Scientist: The target is the DUF370 domain-containing protein from Eubacteriales.

Target sequence: MILHLGGDVVVSMRNIIAIFDIETINASRINREFLHIAEEEGFVRRISDDEPKTFILAEIDKKSVVFLSPISSSTLLKRSSFIDGIALDSKETEGA

Starting minibinder: SAFIRANIEALKNAIELMKEQIEELRAARKSASGEKRERIDELIEQLKQAIEDYKALVAEGDPTDFEKNAATYLKAQLARMQAEKILAQ

The predicted pose of the binder on its target:
């Protein structure tokens, strides 16, 4: 299953460790410090110049990455649940 | 909402990769000196802590403290990335 994170960025769900709302960062000084360090050291991939709404921890080809996505956490969750929801709706008429 | 989606299988895989990174760091340590050796020692300890933290998350299953769990995930991810960087040197 694939999740579109914005721009040209598409990732497999199995490569995603966790998805957080950006307010999780903004609400915690400790989390802001960790993200700041990651940005300064070049570990963060900012998907868009738009204000980020989520951050995603992923592992792709054995390499750790942090994405900053302009897509809201509710939209990303709906996109992942939409595929699951299609499967749920399709189970009554046809699955997967 | 500050909701989290955690992927338990990705966490388990991350634990195994961190164990591999520790072994790679131990090997790199043998030929390192000075500040690089000290940084390698710090990263090994950070990765050991990250492994324990991820094991606790796997055992918990469904996280209940989003801000606490976010810090755990970010600290582990940073340690992994810093280890990847130093091993690439």
């Amino acid at each position: 299953m694939i999740l579109h994170l914005g721009g040209d960025v598409v990732v497999s769900m199995r490569n995603i460790i966790a998805i957080f709302d950006i307010e999780t960062i903004n609400a915690s000084r400790i989390n802001r410090e960790f993200l700041h360090i990651a940005e300064e050291e070049g570990f963060v991939r900012r998907i868009s110049d738009d204000e980020p709404k989520t951050f995603i921890l992923a592992e792709i080809d054995k390499k750790s990455v942090v994405f900053l996505s302009p897509i809201s956490s509710s939209t990303l969750l709906k996109r992942s649940s939409f595929i699951d929801g299609i499967a749920l709706d399709s189970k009554e008429t046809e699955g997967a | 909402s500050a909701f989290i989606r955690a992927n338990i299988e990705a966490l388990k895989n991350a634990i195994e990769l961190m164990k591999e990174q520790i072994e790679e760091l131990r090997a790199a340590r043998k030929s390192a000196s000075g500040e690089k050796r000290e940084r390698i020692d710090e990263l090994i300890e950070q990765l050991k802590q990250a492994i324990e933290d991820y094991k606790a998350l796997v055992a918990e299953g469904d996280p209940t403290d989003f801000e606490k769990n976010a810090a755990t995930y970010l600290k582990a991810q940073l340690a992994r990335m810093q280890a990847e960087k130093i091993l690439a040197q």

Every structure and outcome here comes from computation, with nothing measured at the bench.

What does N69L, in the binder's third helix, do?

Colleague: It is expected to reduce affinity, so the starting design remains the incumbent. The asparagine has no steady partner, whereas leucine rests against target F20. Other contacts rearrange, and binder N7 loses hydrogen bonds to the backbone of target M13 and I17. Those losses may outweigh the added hydrophobic contact.

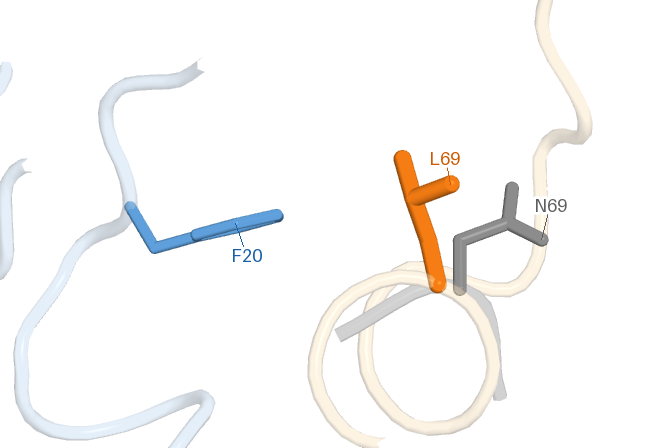
N69L beside target F20, with the old side chain in gray, the new one in orange and the target's residues in blue. Each close-up shows one of several predicted models, with close polar atoms joined by dashes; the text goes by what most predictions agree on, which may be fewer bonds.

Scientist: How about F66R, a turn earlier in that helix?

Colleague: Predicted affinity is about the same, and the swap is not kept. The phenylalanine only grazes target T24, and arginine finds no lasting partner. Trading a ring for a charge probably costs little because neither side chain is well engaged.

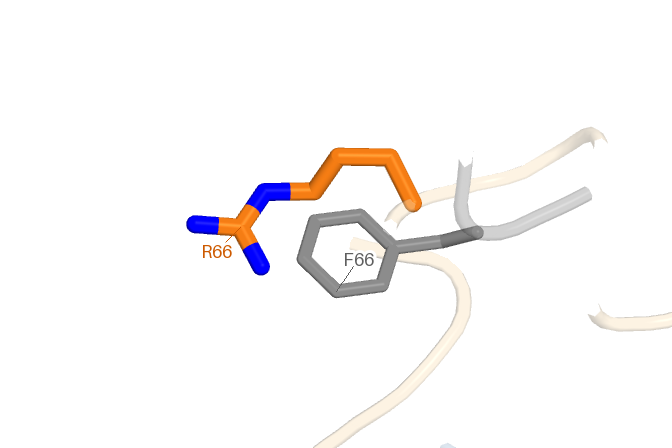
F66R, with no target residue near enough to be drawn.

Scientist: And L11S, in the first helix?

Colleague: No real change in affinity is expected, so the incumbent stays. Leucine and serine both just brush target I17. Since a small polar residue does as well, the leucine's hydrophobic bulk seems to add little to the interface.

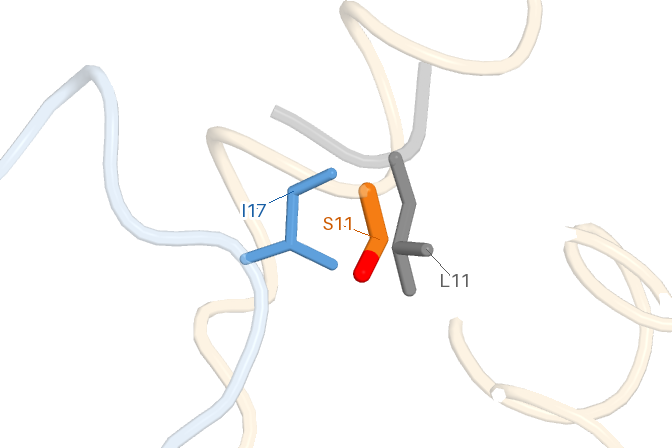
L11S near target I17.

Scientist: What happens with K75Q, in the third helix?

Colleague: This mutant is predicted to bind about as well as the incumbent, which keeps its lysine. That lysine lies against target F34, while glutamine makes only a glancing contact with target I30. Neither the positive charge nor that particular packing appears essential.

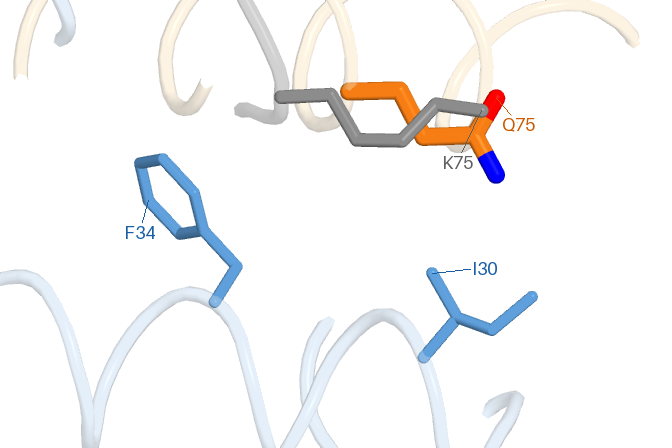
K75Q with target I30 and F34.

Scientist: What about A14Q, in the first helix?

Colleague: The swap is expected to enhance affinity, and this mutant becomes the incumbent. Alanine has no steady contact, but glutamine reaches target I17 and hydrogen-bonds to target E59. Binder E20 also gains a salt bridge with target K62, though binder N7 and A10 give up some contacts. Glutamine plausibly suits this mixed surface, offering methylene groups to the isoleucine and an amide to the carboxylate.

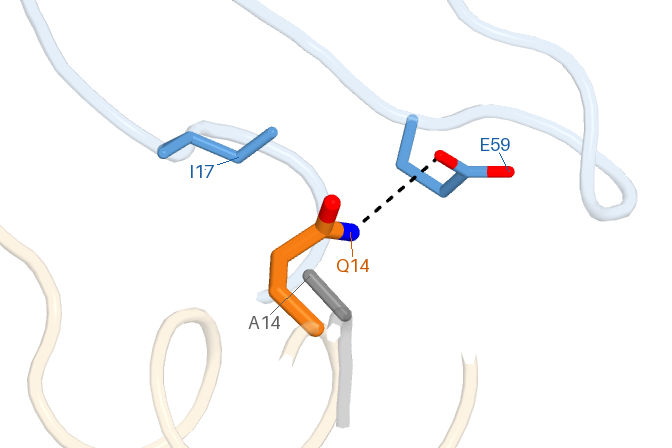
A14Q with target I17 and E59.

Scientist: With that glutamine in place, how does M81F in the third helix fare?

Colleague: Reduced affinity is expected, so methionine stays. It sits against target F43 and S64, and phenylalanine keeps both while adding target A38 and V66. However, binder E84 loses a hydrogen bond to target S64, and binder K85 comes off target E41. The rigid ring may fit at its neighbors' expense.

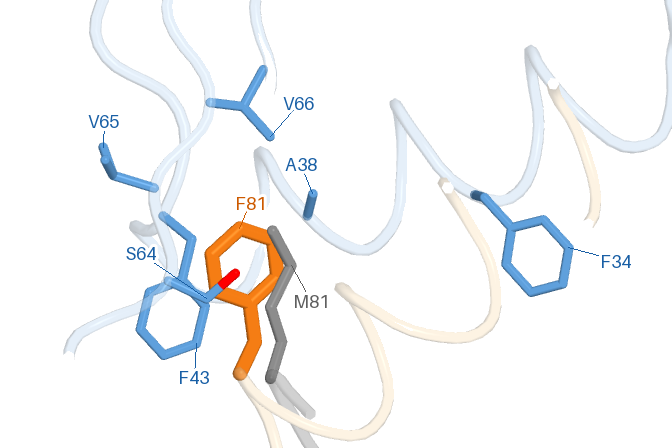
M81F among target F34, A38, F43, S64, V65 and V66.

Scientist: Back in the first helix, what does Q14H do?

Colleague: It is expected to reduce affinity sharply, and glutamine is retained. Histidine scarcely reaches target I17 and lacks the hydrogen bond to target E59. Farther along, binder L17 leaves target E59 and K62, and binder E20 loses its salt bridge. A stiff ring probably cannot follow glutamine's path and unsettles this stretch of helix.

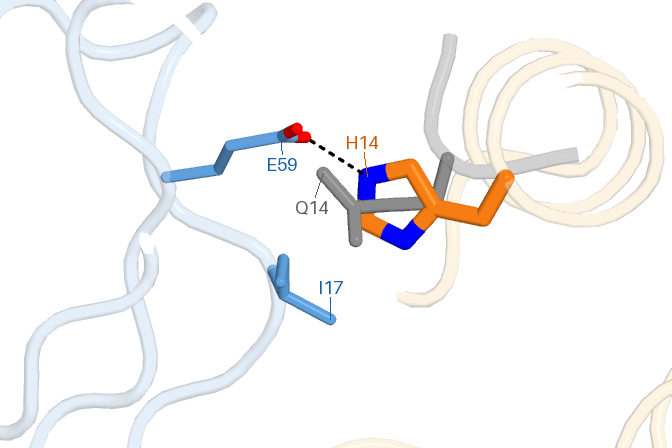
Q14H alongside target I17 and E59.

Scientist: What comes of F66Y, in the third helix?

Colleague: Enhanced affinity is predicted, making this the incumbent, with A14Q carried along. The phenylalanine has no steady contact in this background, whereas tyrosine settles against target A18, I19, F20 and L77. Binder S1 gains a hydrogen bond to target D84, binder A6 meets target M13, and binder N7 bonds to the backbone of target I16, although binder Q14 loses its bond to target E59.

A ring seated on this hydrophobic patch may supply what neither phenylalanine nor arginine does. The contacts don't explain why the hydroxyl brings that about, since no hydrogen bond appears for it.

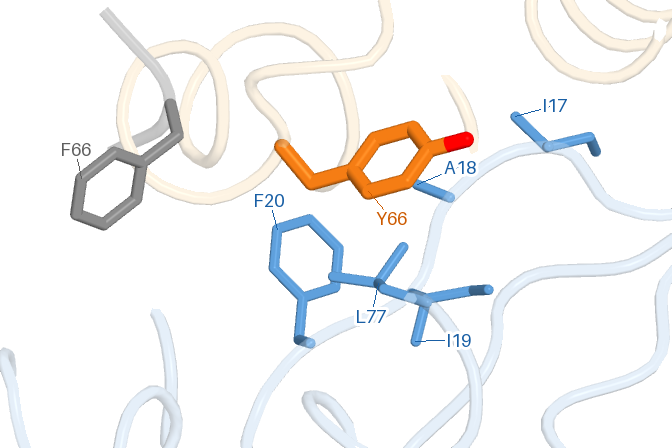
F66Y with target I17, A18, I19, F20 and L77, the old binder overlaid on the new pose.

Scientist: And F3N, near the start of the first helix?

Colleague: That swap is expected to reduce affinity and is set aside. Phenylalanine nestles against target M13, L77 and S80, while asparagine only skims target S80, S81 and D84. The newly gained contacts of binder S1, A6 and N7 disappear too. The ring likely anchors this end of the helix in a way a small amide cannot.

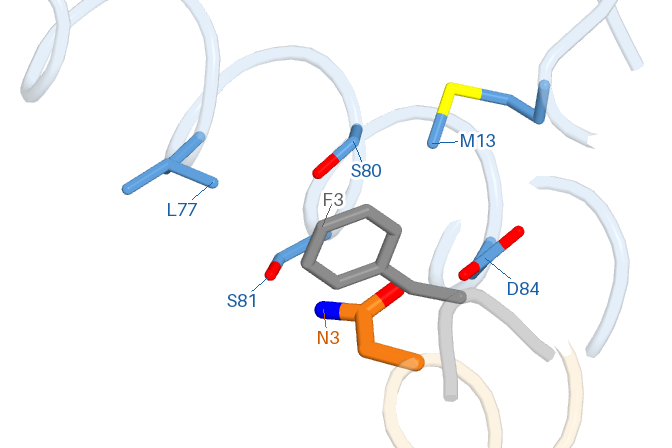
F3N with target M13, L77, S80, S81 and D84.

Scientist: How does L11P, in the same helix, turn out?

Colleague: Affinity is predicted to fall, so leucine remains. Its faint contact with target I17 vanishes, the binder shifts, and binder S1, F3 and A6 lose contacts. Because serine is tolerated here, the likely cause is the backbone: proline lacks the amide hydrogen used in helical hydrogen bonding and tends to kink a helix.

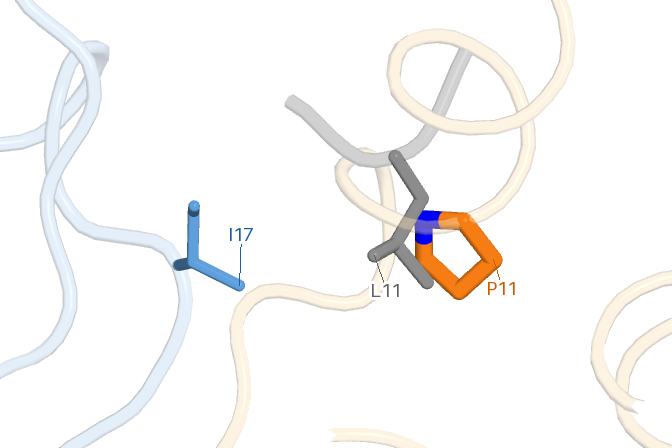
L11P near target I17.

Scientist: What about A70W, in the third helix?

Colleague: A large reduction in affinity is expected, and the incumbent stands. Alanine lies against target F20. Tryptophan keeps that contact and extends to target I30 and N31, but binder S1, A6 and N7 lose contacts at the chain's beginning. The site seems to leave too little room for so large a ring without disturbing the fit elsewhere.

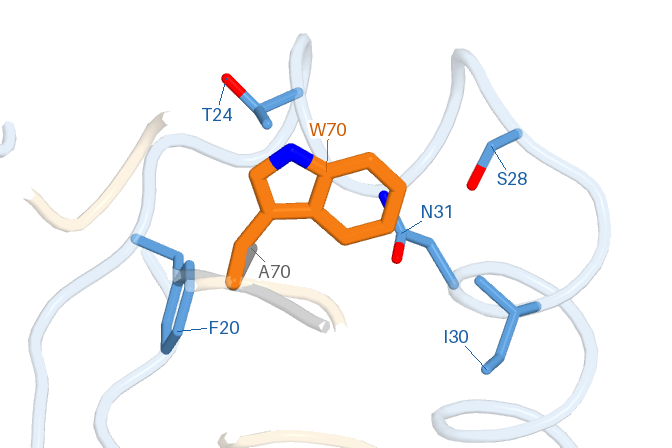
A70W among target F20, T24, S28, I30 and N31.

Scientist: And R80Y, farther along that helix?

Colleague: It leaves predicted affinity essentially unchanged and is not adopted. Arginine hydrogen-bonds to target S64 and the backbone of target K62. Tyrosine keeps only the backbone bond, while binder Q14 gains packing against target E59. The arginine's charge appears dispensable.

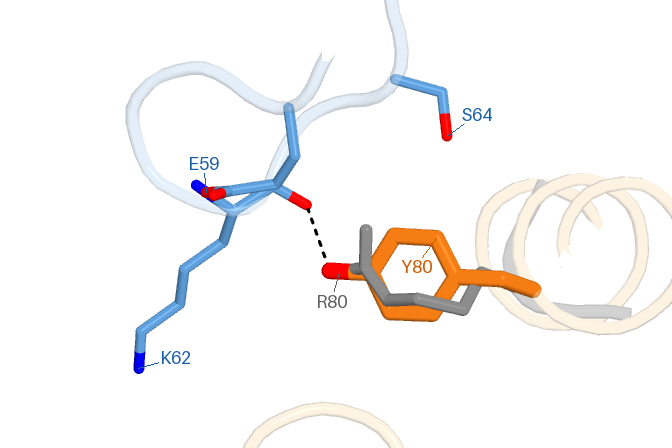
R80Y with target E59, K62 and S64.

Scientist: What does L74Y do, in the middle of the third helix?

Colleague: This mutant is expected to have greatly reduced affinity, so leucine is kept. Leucine fits among target N31, F34, F55 and L57, a largely hydrophobic pocket. Tyrosine trades target L57 for F20, and the binder moves, losing contacts at its own S1, F3 and A6. The longer ring with its polar tip is probably a poor match for the pocket.

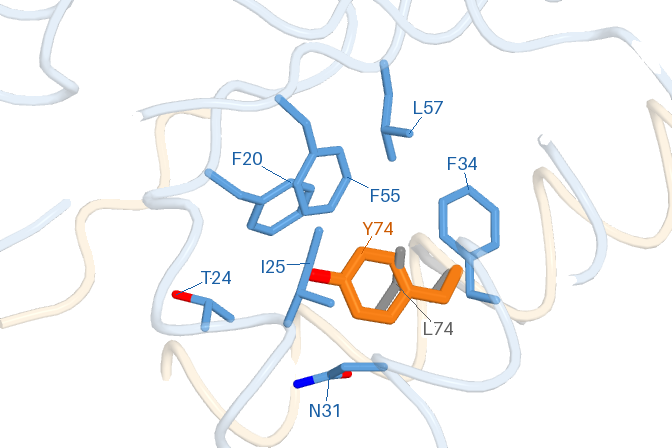
L74Y with target F20, T24, I25, N31, F34, F55 and L57.

Scientist: How does M81I compare with the incumbent?

Colleague: The two are about level in predicted affinity, and methionine stays. It now touches target F34, A38, F43 and S64, while isoleucine touches target I37, A38 and F43. Taken with the phenylalanine mutant, this suggests the site accepts different aliphatic shapes more readily than an aromatic ring. Binder R80 also loses its hydrogen bonds here, without an evident net cost.

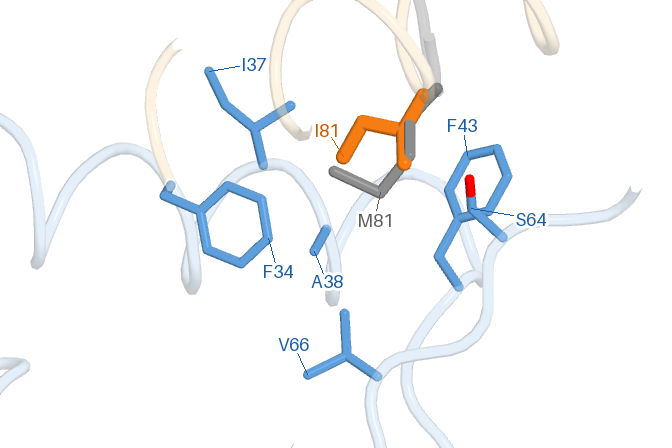
M81I among target F34, I37, A38, F43, S64 and V66.

Scientist: And next door, R80Q?

Colleague: Affinity is expected to hold steady, so the incumbent is unchanged. Glutamine makes neither of arginine's hydrogen bonds, to target S64 and the K62 backbone, and only brushes that serine. Together with the tyrosine mutant, this implies those bonds contribute little, perhaps because water can satisfy the same groups.

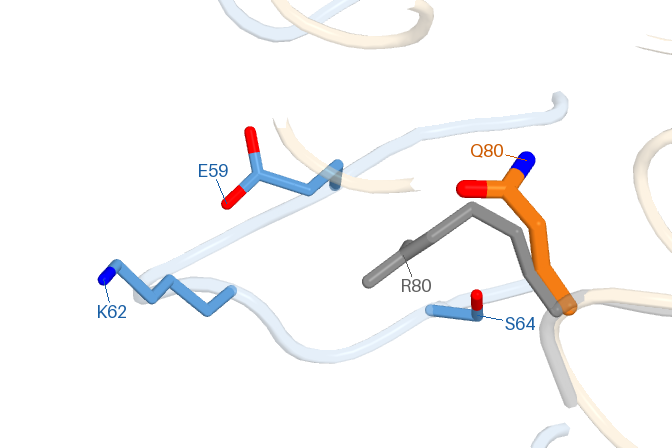
R80Q near target E59, K62 and S64.

Scientist: What happens with Y73L, also in the third helix?

Colleague: It is expected to reduce affinity, and tyrosine is retained. The ring spans target I17, A18 and F20, whereas leucine reaches only the last of these. The binder repositions, and its S1, F3 and A6 lose contacts. Hydrophobic character alone seems insufficient where a broad ring can cover more surface.

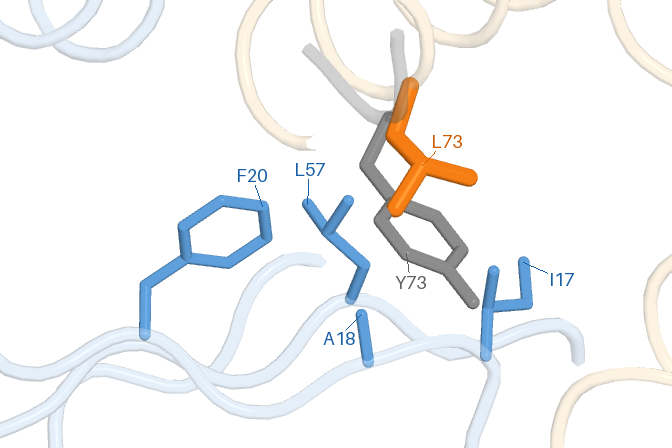
Y73L with target I17, A18, F20 and L57.

Scientist: What about A6I, in the first helix?

Colleague: Predicted affinity drops steeply, so alanine stays. It tucks against target M13, while isoleucine leaves that partner and merely grazes target I17 and A18. The binder shifts, with its S1 and N7 losing hydrogen bonds and its F3 parting from target S80. A larger, branched side chain probably prevents the helix from approaching as closely.

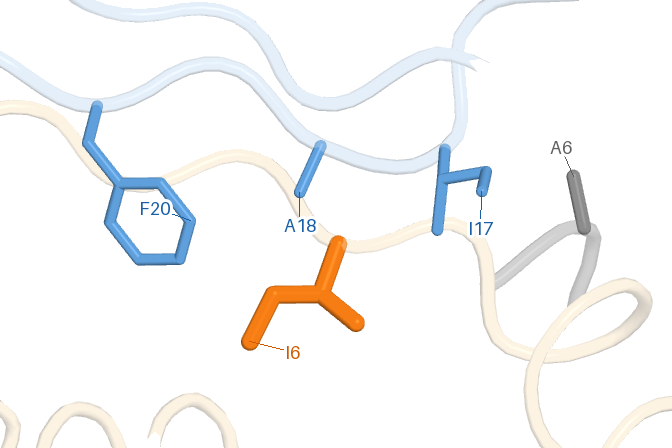
A6I with target I17, A18 and F20, the old binder overlaid on the new pose.

Scientist: Which design comes out best overall?

Colleague: The one carrying A14Q and F66Y. Together they are expected to enhance affinity greatly over the start, and the interface is predicted with confidence.

Final sequence: SAFIRANIEALKNQIELMKEQIEELRAARKSASGEKRERIDELIEQLKQAIEDYKALVAEGDPTDYEKNAATYLKAQLARMQAEKILAQ

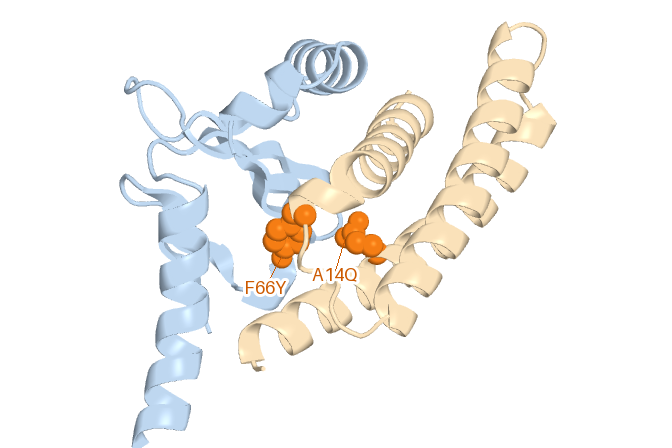
The whole final complex, with the target pale blue, the binder pale orange and the side chains from A14Q and F66Y as orange spheres.

Scientist: So what does this target want from a binder?

Colleague: The predictions favor close hydrophobic packing by the binder's first and third helices. On the third, they favor tyrosines at 66 and 73 over the target's I17 to F20 strand, a small alanine at 70 against target F20, and leucine at 74 among target F34, F55 and L57. Methionine or isoleucine serves at 81, beside target A38 and F43.

On the first helix, they favor phenylalanine at 3 and alanine at 6 around target M13, and glutamine at 14 against target I17. That glutamine's hydrogen bond is absent from the final design, so it may not be essential. Binder N7, E20 and E84 add polar contacts, though no swap tests them directly, while binder positions 75 and 80 tolerate the replacements tried.

In the binder, the predictions disfavor extra bulk at 6, 70 and 74, phenylalanine at 81, histidine at 14, leucine at 69, proline at 11, and losing the rings at 3 and 73. A side chain that touches more of the target can still lower predicted affinity, so each swap is best judged by what happens across the whole interface.